An isoleucine sat at the very end of the target chain, capping a strand rich in hydrophobic side chains. The target was an ATP-dependent zinc protease from Bacteroidota, possibly just one domain of it, and its partner was a 93-residue minibinder.

Target: MNRKRILIGRKDIADFPELGLNEIEVKVDSGAYTSSFHCASINKHMEGEQEVIRCIFLDPDHPQYHEKEFCFDHFNIRKVKSSNGIVEERFSIFTKIEIFDETFTVELTLTERADMKHPVLLGRKFTSKKFLIDTSRKNLSFNKKIIQVEI

Starting binder: EVRVDGVIIGHEYDEYGYAPPVVKGLEKLSKKDRKRFERFTRKVRKHLKKMQKNPEKYAYVVFQVRYKDKRFTLDFYWDDDDKKYDMYGERLN

Folding the sequences together gives this model.
């Protein structure tokens, strides 16, 4: 069965319902495999006998920045090659993204070095087989207009 | 491509809706049904002209169409440089 892919532009605006973040700037990054979300802080702690990751999403300059600290007890560690060739480890989480009136599961590495204008980068792991990327377009989901017509 | 009572509406080139939509077969309809389709095509053209004038606001327009017991969509994608067409295949820009 050939699944029809959704056309996505070079950037858009999406919601992250489990994080309570709405209308967040996302950029499609074909050079990245795993998606990322910019965080003001990321720390690993022990809470009792459980390892947890605590983070604050976005940074103080973002209009939707709130100081709510999120706590994740289910996370992964991913090895990511930096621009200088050094392999570093990043924590990652799975969460929901709402875009094109659909809800998708996305893995997001947590990083303090993301594009401030687009705090979310969508990598090939997320976009492959679901989206066709047209870099000449933008905001296809956010500026989508649905018109009901009866003939 | 959508087929409704011998009328063909839609794109024939690819799955992304870049090809201009085409309406064929109106001559096979009753006078009453032809008028219904003509009203429909005028409504679509009106919205496409809005889209041409305000591409940032109307980057992606989806017509969810109902006809009798059938439902289908017509998808139109725009950017600043895209060629834009109406229901008759006529260039808008």
């Amino acid at each position: 069965m050939n699944r029809k892919r959704i056309l996505i532009g070079r950037k858009d605006i999406a919601d992250f319902p489990e994080l309570g973040l709405n209308e967040i700037e996302v950029k499609v990054d074909s050079g990245a495999y795993t998606s990322s979300f910019h965080c003001a802080s990321i720390n690993k702690h022990m809470e009792g006998e459980q390892e947890v990751i605590r983070c604050i999403f976005l940074d103080p300059d973002h209009p939707q920045y709130h100081e709510k600290e999120f706590c994740f007890d289910h996370f992964n560690i991913r090895k990511v090659k930096s621009s200088n060739g050094i392999v570093e480890e990043r924590f990652s989480i799975f969460t929901k993204i709402e875009i094109f009136d659909e809800t998708f599961t996305v893995e997001l590495t947590l990083t303090e070095r993301a594009d401030m204008k687009h705090p979310v980068l969508l990598g090939r792991k997320f976009t492959s087989k679901k989206f066709l990327i047209d870099t000449s377009r933008k905001n296809l989901s956010f500026n989508k207009k649905i018109i009901q017509v009866e003939i | 491509e959508v087929r409704v009572d011998g009328v063909i509406i839609g794109h024939e080139y690819d799955e992304y809706g870049y090809a201009p939509p085409v309406v064929k077969g109106l001559e096979k309809l009753s006078k009453k049904d032809r008028k219904r389709f003509e009203r429909f095509t005028r409504k679509v053209r009106k919205h496409l002209k809005k889209m041409q004038k305000n591409p940032e606001k109307y980057a992606y327009v989806v017509f969810q169409v109902r006809y009798k017991d059938k439902r289908f969509t017509l998808d139109f994608y725009w950017d600043d440089d895209d060629k834009k067409y109406d229901m008759y295949g006529e260039r808008l820009n």

The structures and binding effects here were computed, not measured, so however plausible, they remain predictions.

The binder's fourth strand paired with the target's last strand, its first helix lay over the target's Ile147, Val149 and terminal Ile151, and its fifth strand met the target loop around Arg137. Each round mutated the binder and compared it with the baseline, the best design so far.

## Round 1: Arg36 and Lys43

Arg36→Glu + Lys43→Arg, both in the first helix, was predicted to impair binding. Arg36 had packed against the target's Ile151 and hydrogen-bonded to its backbone, while Lys43 had touched target Val149. The variant could not be placed reliably. Glutamate may suit a negatively charged chain end poorly, but neither mutation was tested alone.

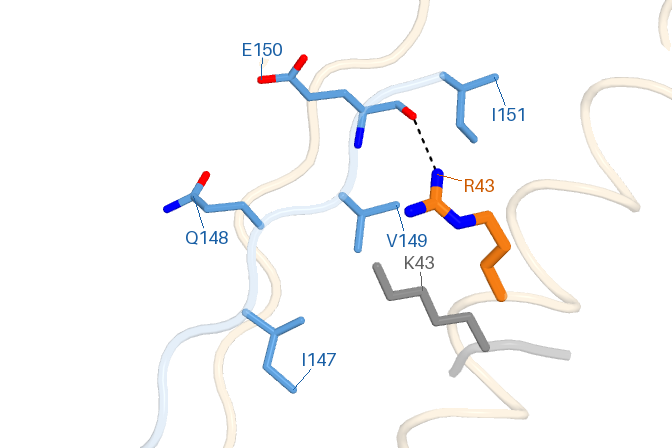
Lys43→Arg beside target residues Ile147 to Ile151, with the old side chain gray, the new one orange and the target blue. The close-ups each come from a single predicted structure, whose polar contacts are dashed; the text goes by what most predictions agree on, which may be fewer bonds.

## Round 2: Tyr67

Tyr67→Met was predicted to be very harmful. The tyrosine, in the fourth strand, had rested against the target's Ile151, and with methionine no dependable complex emerged. A flexible chain may be a poor substitute for a broad, rigid ring there.

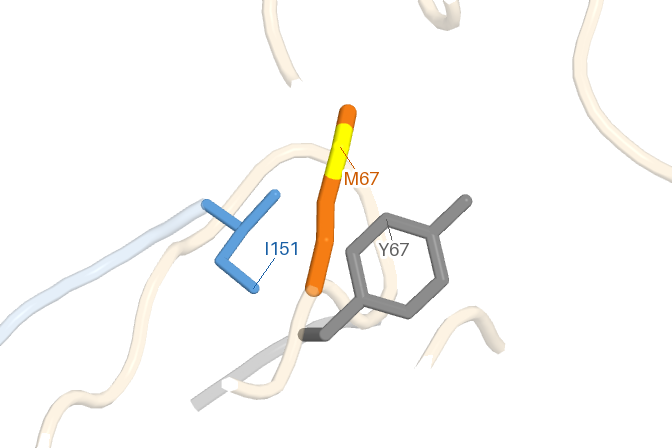
Tyr67→Met, overlaid on the earlier pose, near target Ile151.

## Round 3: Gln64 and Asp79

Gln64→Glu + Asp79→Ser was predicted to improve binding, and became the baseline. In the fourth strand, Glu64 kept glutamine's backbone pairing, its packing against target Ile146 and Gln148, and its hydrogen bond to Gln148. In the fifth, Ser79 traded a hydrogen bond to target Ser136 for packing against Ser136 and Arg137. Binder Glu56 also gained a salt bridge to target Lys138. Neither mutation could be credited separately.

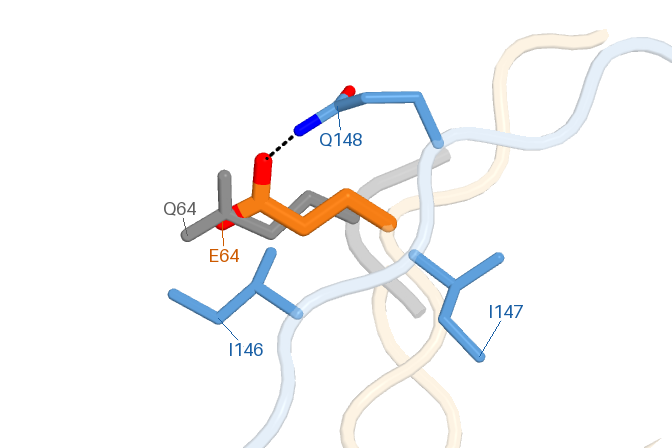
Gln64→Glu beside target Ile146, Ile147 and Gln148.

## Round 4: Val61

For Val61→Thr, the prediction was severely impaired binding. This fourth-strand valine had only grazed the target's Lys145 and Ile147, yet the variant had no trustworthy placement. Threonine has nearly the same shape, so its hydroxyl perhaps disturbed a nonpolar environment supporting the strand.

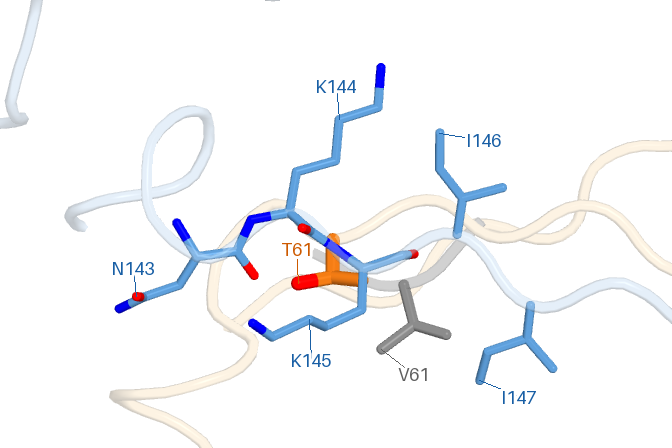
Val61→Thr, overlaid on the earlier pose, beside target Asn143 to Ile147.

## Round 5: Gly10

Gly10→Ser was predicted to be helpful and was carried forward. Neither residue, in the second strand, made lasting contact with the target. Elsewhere, binder Met51 settled against target Ile147, Lys43 left target Val149, and Lys84 no longer sat near the target's like-charged Arg137. Any benefit was presumably indirect.

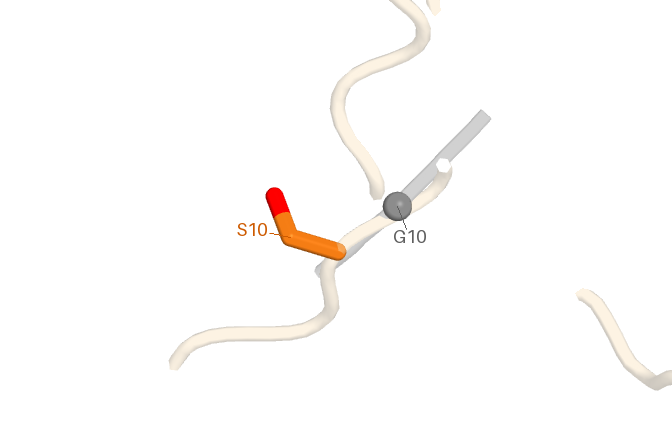
Gly10→Ser, with no target residue near enough to draw.

## Round 6: Glu64

Shortening a side chain with Glu64→Asp was predicted to impair binding. Aspartate preserved the strand pairing and the contacts with target Gln148 but no longer reached Ile146, suggesting that length mattered. Binder Asp80 gained a salt bridge to target Arg10, while Asp82 lost its bridge to target Arg137.

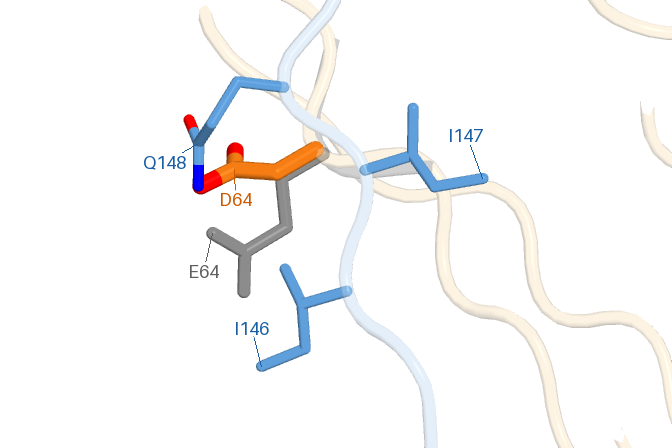
Glu64→Asp beside target Ile146, Ile147 and Gln148.

## Round 7: Phe37

Phe37→Leu, in the first helix, was predicted to be strongly harmful. Leucine still touched the target's Ile151, as phenylalanine had. Farther away, contacts shuffled, with losses that included binder Met51 against target Ile147 and Ala59 against target Leu140. The helix may have seated differently, though the local contact did not explain so large a penalty.

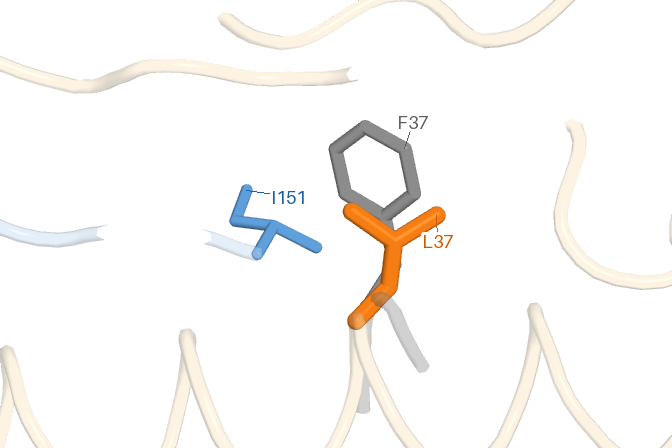
Phe37→Leu next to target Ile151.

## Round 8: Phe72

Binding was predicted to suffer with Phe72→Ser. The fifth-strand phenylalanine had only brushed the target's Ile151, and serine made no sustained contact. Although binder Asp80 again bridged to target Arg10, removing a large ring may have loosened the binder's own core.

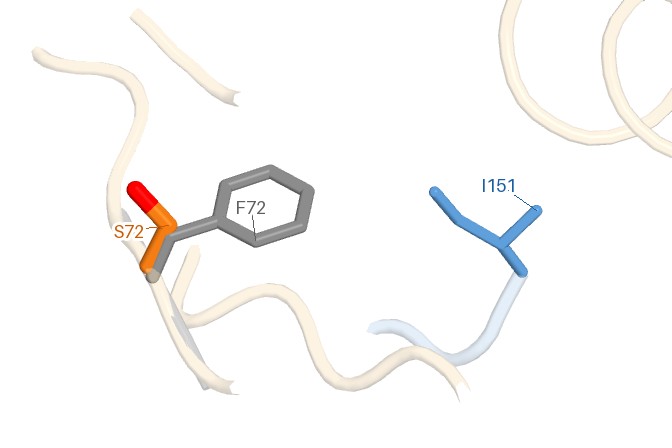
Phe72→Ser near target Ile151.

## Round 9: Ala59

Ala59→Pro was predicted to be harmless, with no real gain, so the baseline stayed. This loop residue, just before the fourth strand, had packed against target Leu140 and shared a backbone hydrogen bond with Asn143. Proline, which lacks an amide hydrogen, packed against both instead, and binder Tyr60 also lost its backbone bond to target Asn143. Added packing perhaps compensated.

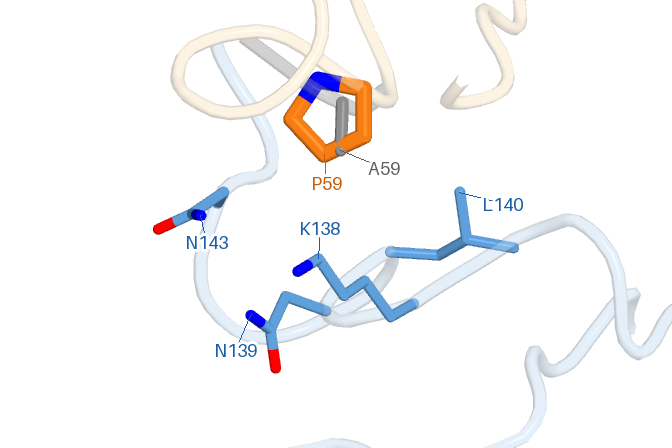
Ala59→Pro beside target Lys138, Asn139, Leu140 and Asn143.

## Round 10: Glu64 and Tyr67

Glu64→Ser + Tyr67→Lys was predicted to impair binding greatly. The original fourth-strand side chains had covered the target's Ile146, Gln148 and Ile151, and the variant's position was left uncertain. A shorter side chain at 64 and a lost ring at 67 both echoed earlier setbacks, so either could have contributed.

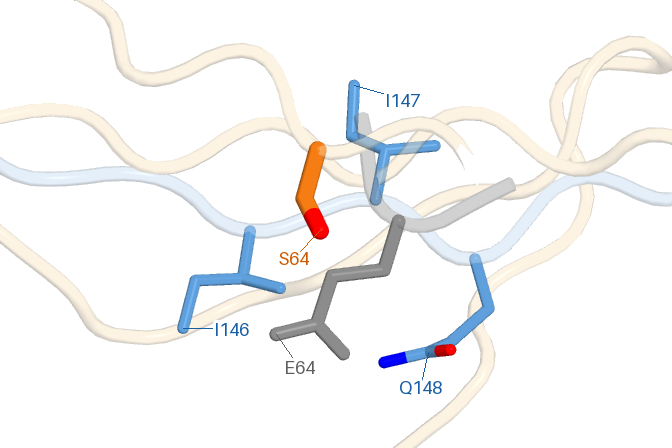
Glu64→Ser, overlaid on the earlier pose, beside target Ile146 to Gln148.

## Round 11: Tyr60 and Tyr67

Tyr60→Ala + Tyr67→Gln was predicted to be highly harmful. These tyrosines stood at opposite ends of the paired strand, Tyr60 against target Leu140 and Lys144, and Tyr67 against target Ile151. No convincing complex formed without them, possibly because both ends lost hydrophobic cover.

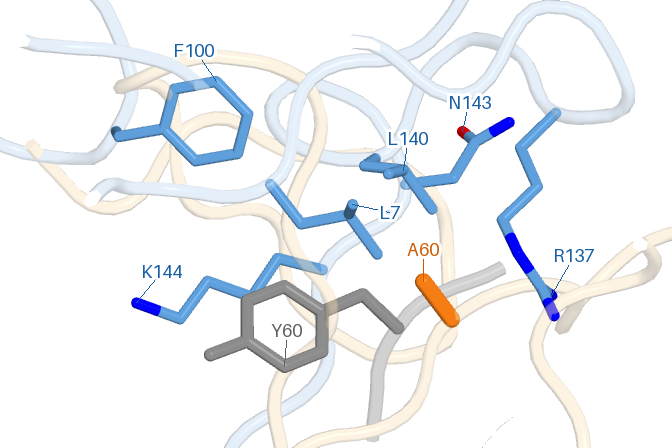
Tyr60→Ala, overlaid on the earlier pose, among target residues including Leu140, Asn143 and Lys144.

## Round 12: Phe37

Adding a hydroxyl through Phe37→Tyr was predicted to be harmful, though less so than leucine. The ring still met the target's Ile151, but neighboring binder Arg36 no longer packed there, and Asp82 lost its bridge to target Arg137. The spot seemed sensitive to exact side-chain shape.

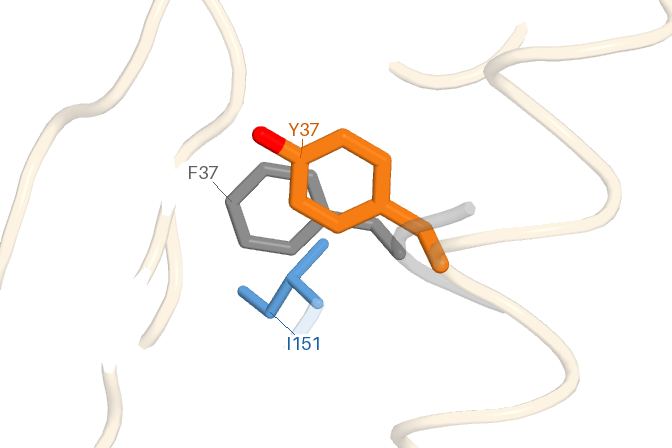
Phe37→Tyr next to target Ile151.

## Round 13: Phe40 and Trp78

A sharp impairment of binding was predicted for Phe40→Met + Trp78→Lys. From the first helix, Phe40 had spanned target Val149 and Ile151, whereas methionine reached only Ile151. In the fifth strand, lysine skimmed target Arg137, as tryptophan had, and binder Tyr60 lost its backbone bond to target Asn143. Reduced cover or the added positive charge could have been responsible.

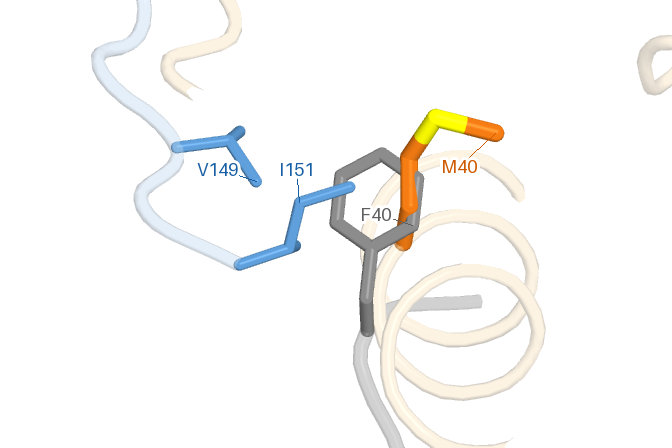
Phe40→Met beside target Val149 and Ile151.

## Round 14: Asp81

Asp81→Tyr was predicted to improve binding substantially, and became the baseline. In the loop after the fifth strand, aspartate had made no persistent target contact, while tyrosine packed against the target's Thr135 and Ser136. The ring probably extended the interface over surface that aspartate had left uncovered. Binder Lys43, Glu56 and Val61 also gained packing, although Met51 lost its contact and Asp82 its salt bridge.

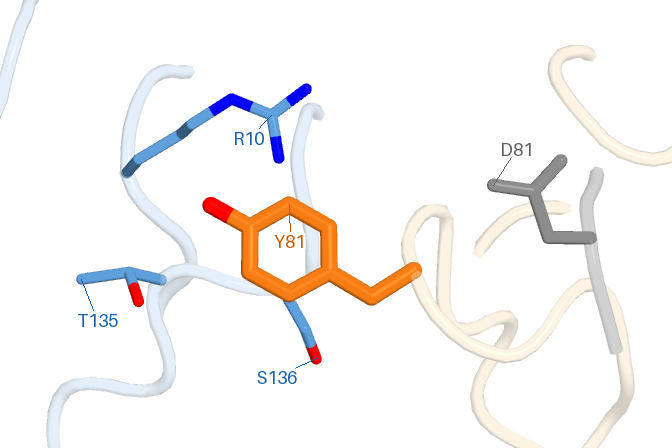
Asp81→Tyr, with the old binder overlaid on the new pose, near target Arg10, Thr135 and Ser136.

## Round 15: Phe40 and Glu64

Phe40→Asp + Glu64→Ile was predicted to be severely harmful. On the helix, Asp40 touched target Ile151 but not Val149. On the strand, Ile64 kept the packing and backbone pairing but could not hydrogen-bond to target Gln148. A charge against hydrophobic surface was a plausible culprit, though the two effects could not be separated.

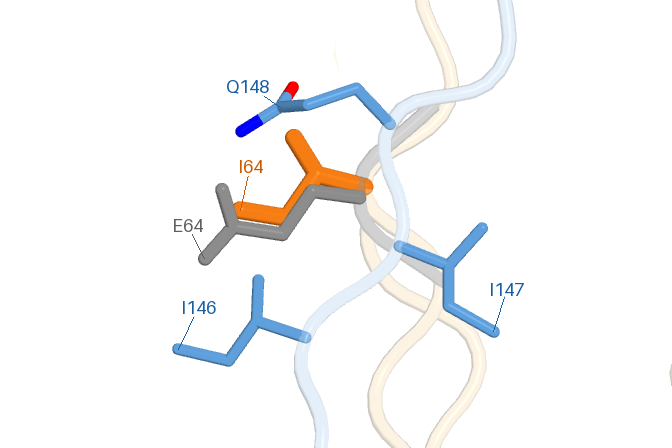
Glu64→Ile beside target Ile146, Ile147 and Gln148.

## Round 16: Tyr60 and Val62

With Tyr60→Asp + Val62→Thr, binding was predicted to be badly impaired. Both residues had paired their backbones with the target, together spanning Asn143 to Ile147, and Tyr60 had also covered target Leu140. The variant found no reliable placement, perhaps because polar side chains supported this stretch of strand poorly.

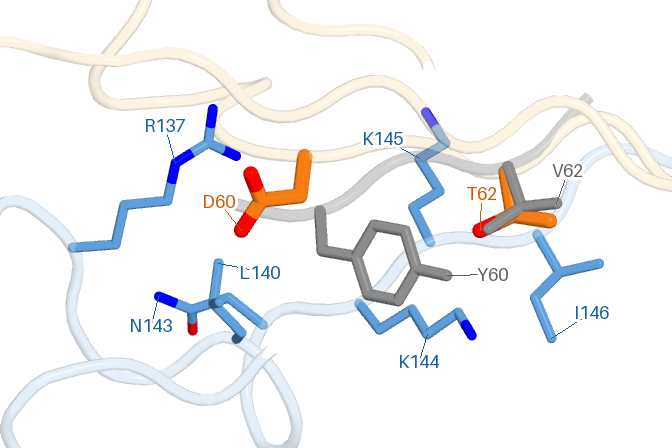
Tyr60→Asp + Val62→Thr near target Arg137, Leu140 and Asn143 to Ile146.

## Round 17: Phe37 and Ala59

Phe37→Ser + Ala59→Ser was predicted to impair binding. On the helix, Ser37 gave up the contact with target Ile151. In the loop, Ser59 kept its backbone bond to target Asn143, packed against Leu140 and hydrogen-bonded to the backbone of Lys138. Those gains may have softened the loss of the ring, but the contacts did not settle why this pair fared better than Leu37 had.

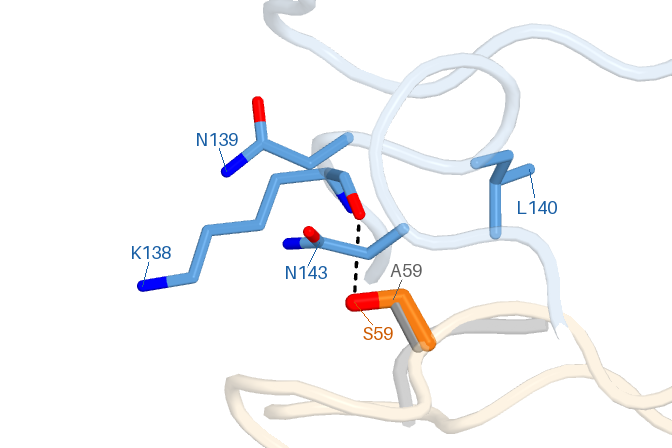
Ala59→Ser beside target Lys138, Asn139, Leu140 and Asn143.

## The resulting design

The best design came from round 14 and carried Gly10→Ser + Gln64→Glu + Asp79→Ser + Asp81→Tyr. It was predicted to bind far better than the start, with a confidently modelled interface.

Final binder: EVRVDGVIISHEYDEYGYAPPVVKGLEKLSKKDRKRFERFTRKVRKHLKKMQKNPEKYAYVVFEVRYKDKRFTLDFYWSDYDKKYDMYGERLN

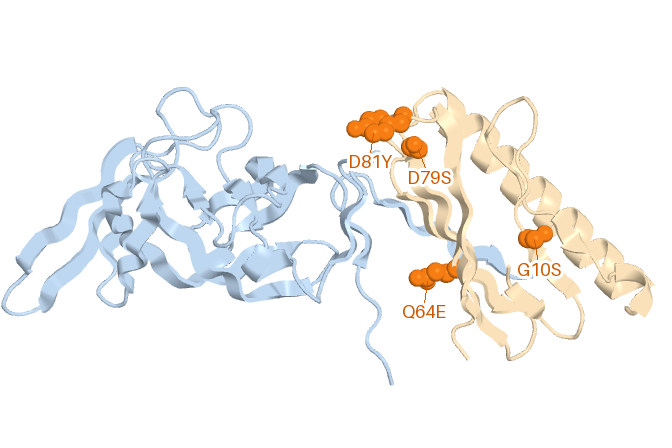
The final complex, with the target pale blue, the binder pale orange and the mutated side chains as orange spheres.

The predictions favored a binder whose residues 59 to 66 paired backbones with target Asn143 to Ile151, supported by nonpolar Val61. They favored aromatic cover for the target's hydrophobic surface: binder Phe37, Phe40 and Tyr67 around Ile151, and Tyr60 over Leu140, though positions 40 and 60 were only changed in pairs. Binder position 64 did best with a side chain long enough to reach target Ile146 and able to hydrogen-bond to Gln148, while 59 tolerated proline.

The largest predicted gain came from a tyrosine at 81, against target Thr135 and Ser136. Around the edge, acidic binder residues 56, 80, 86 and 90 met the target's Lys138, Arg10, Arg137 and Lys4, although an extra salt bridge did not guarantee improvement. The changes to avoid were shrinking the aromatics around the terminal isoleucine or making them more polar, and putting polar groups at lightly contacting hydrophobic positions such as Val61 and Phe72.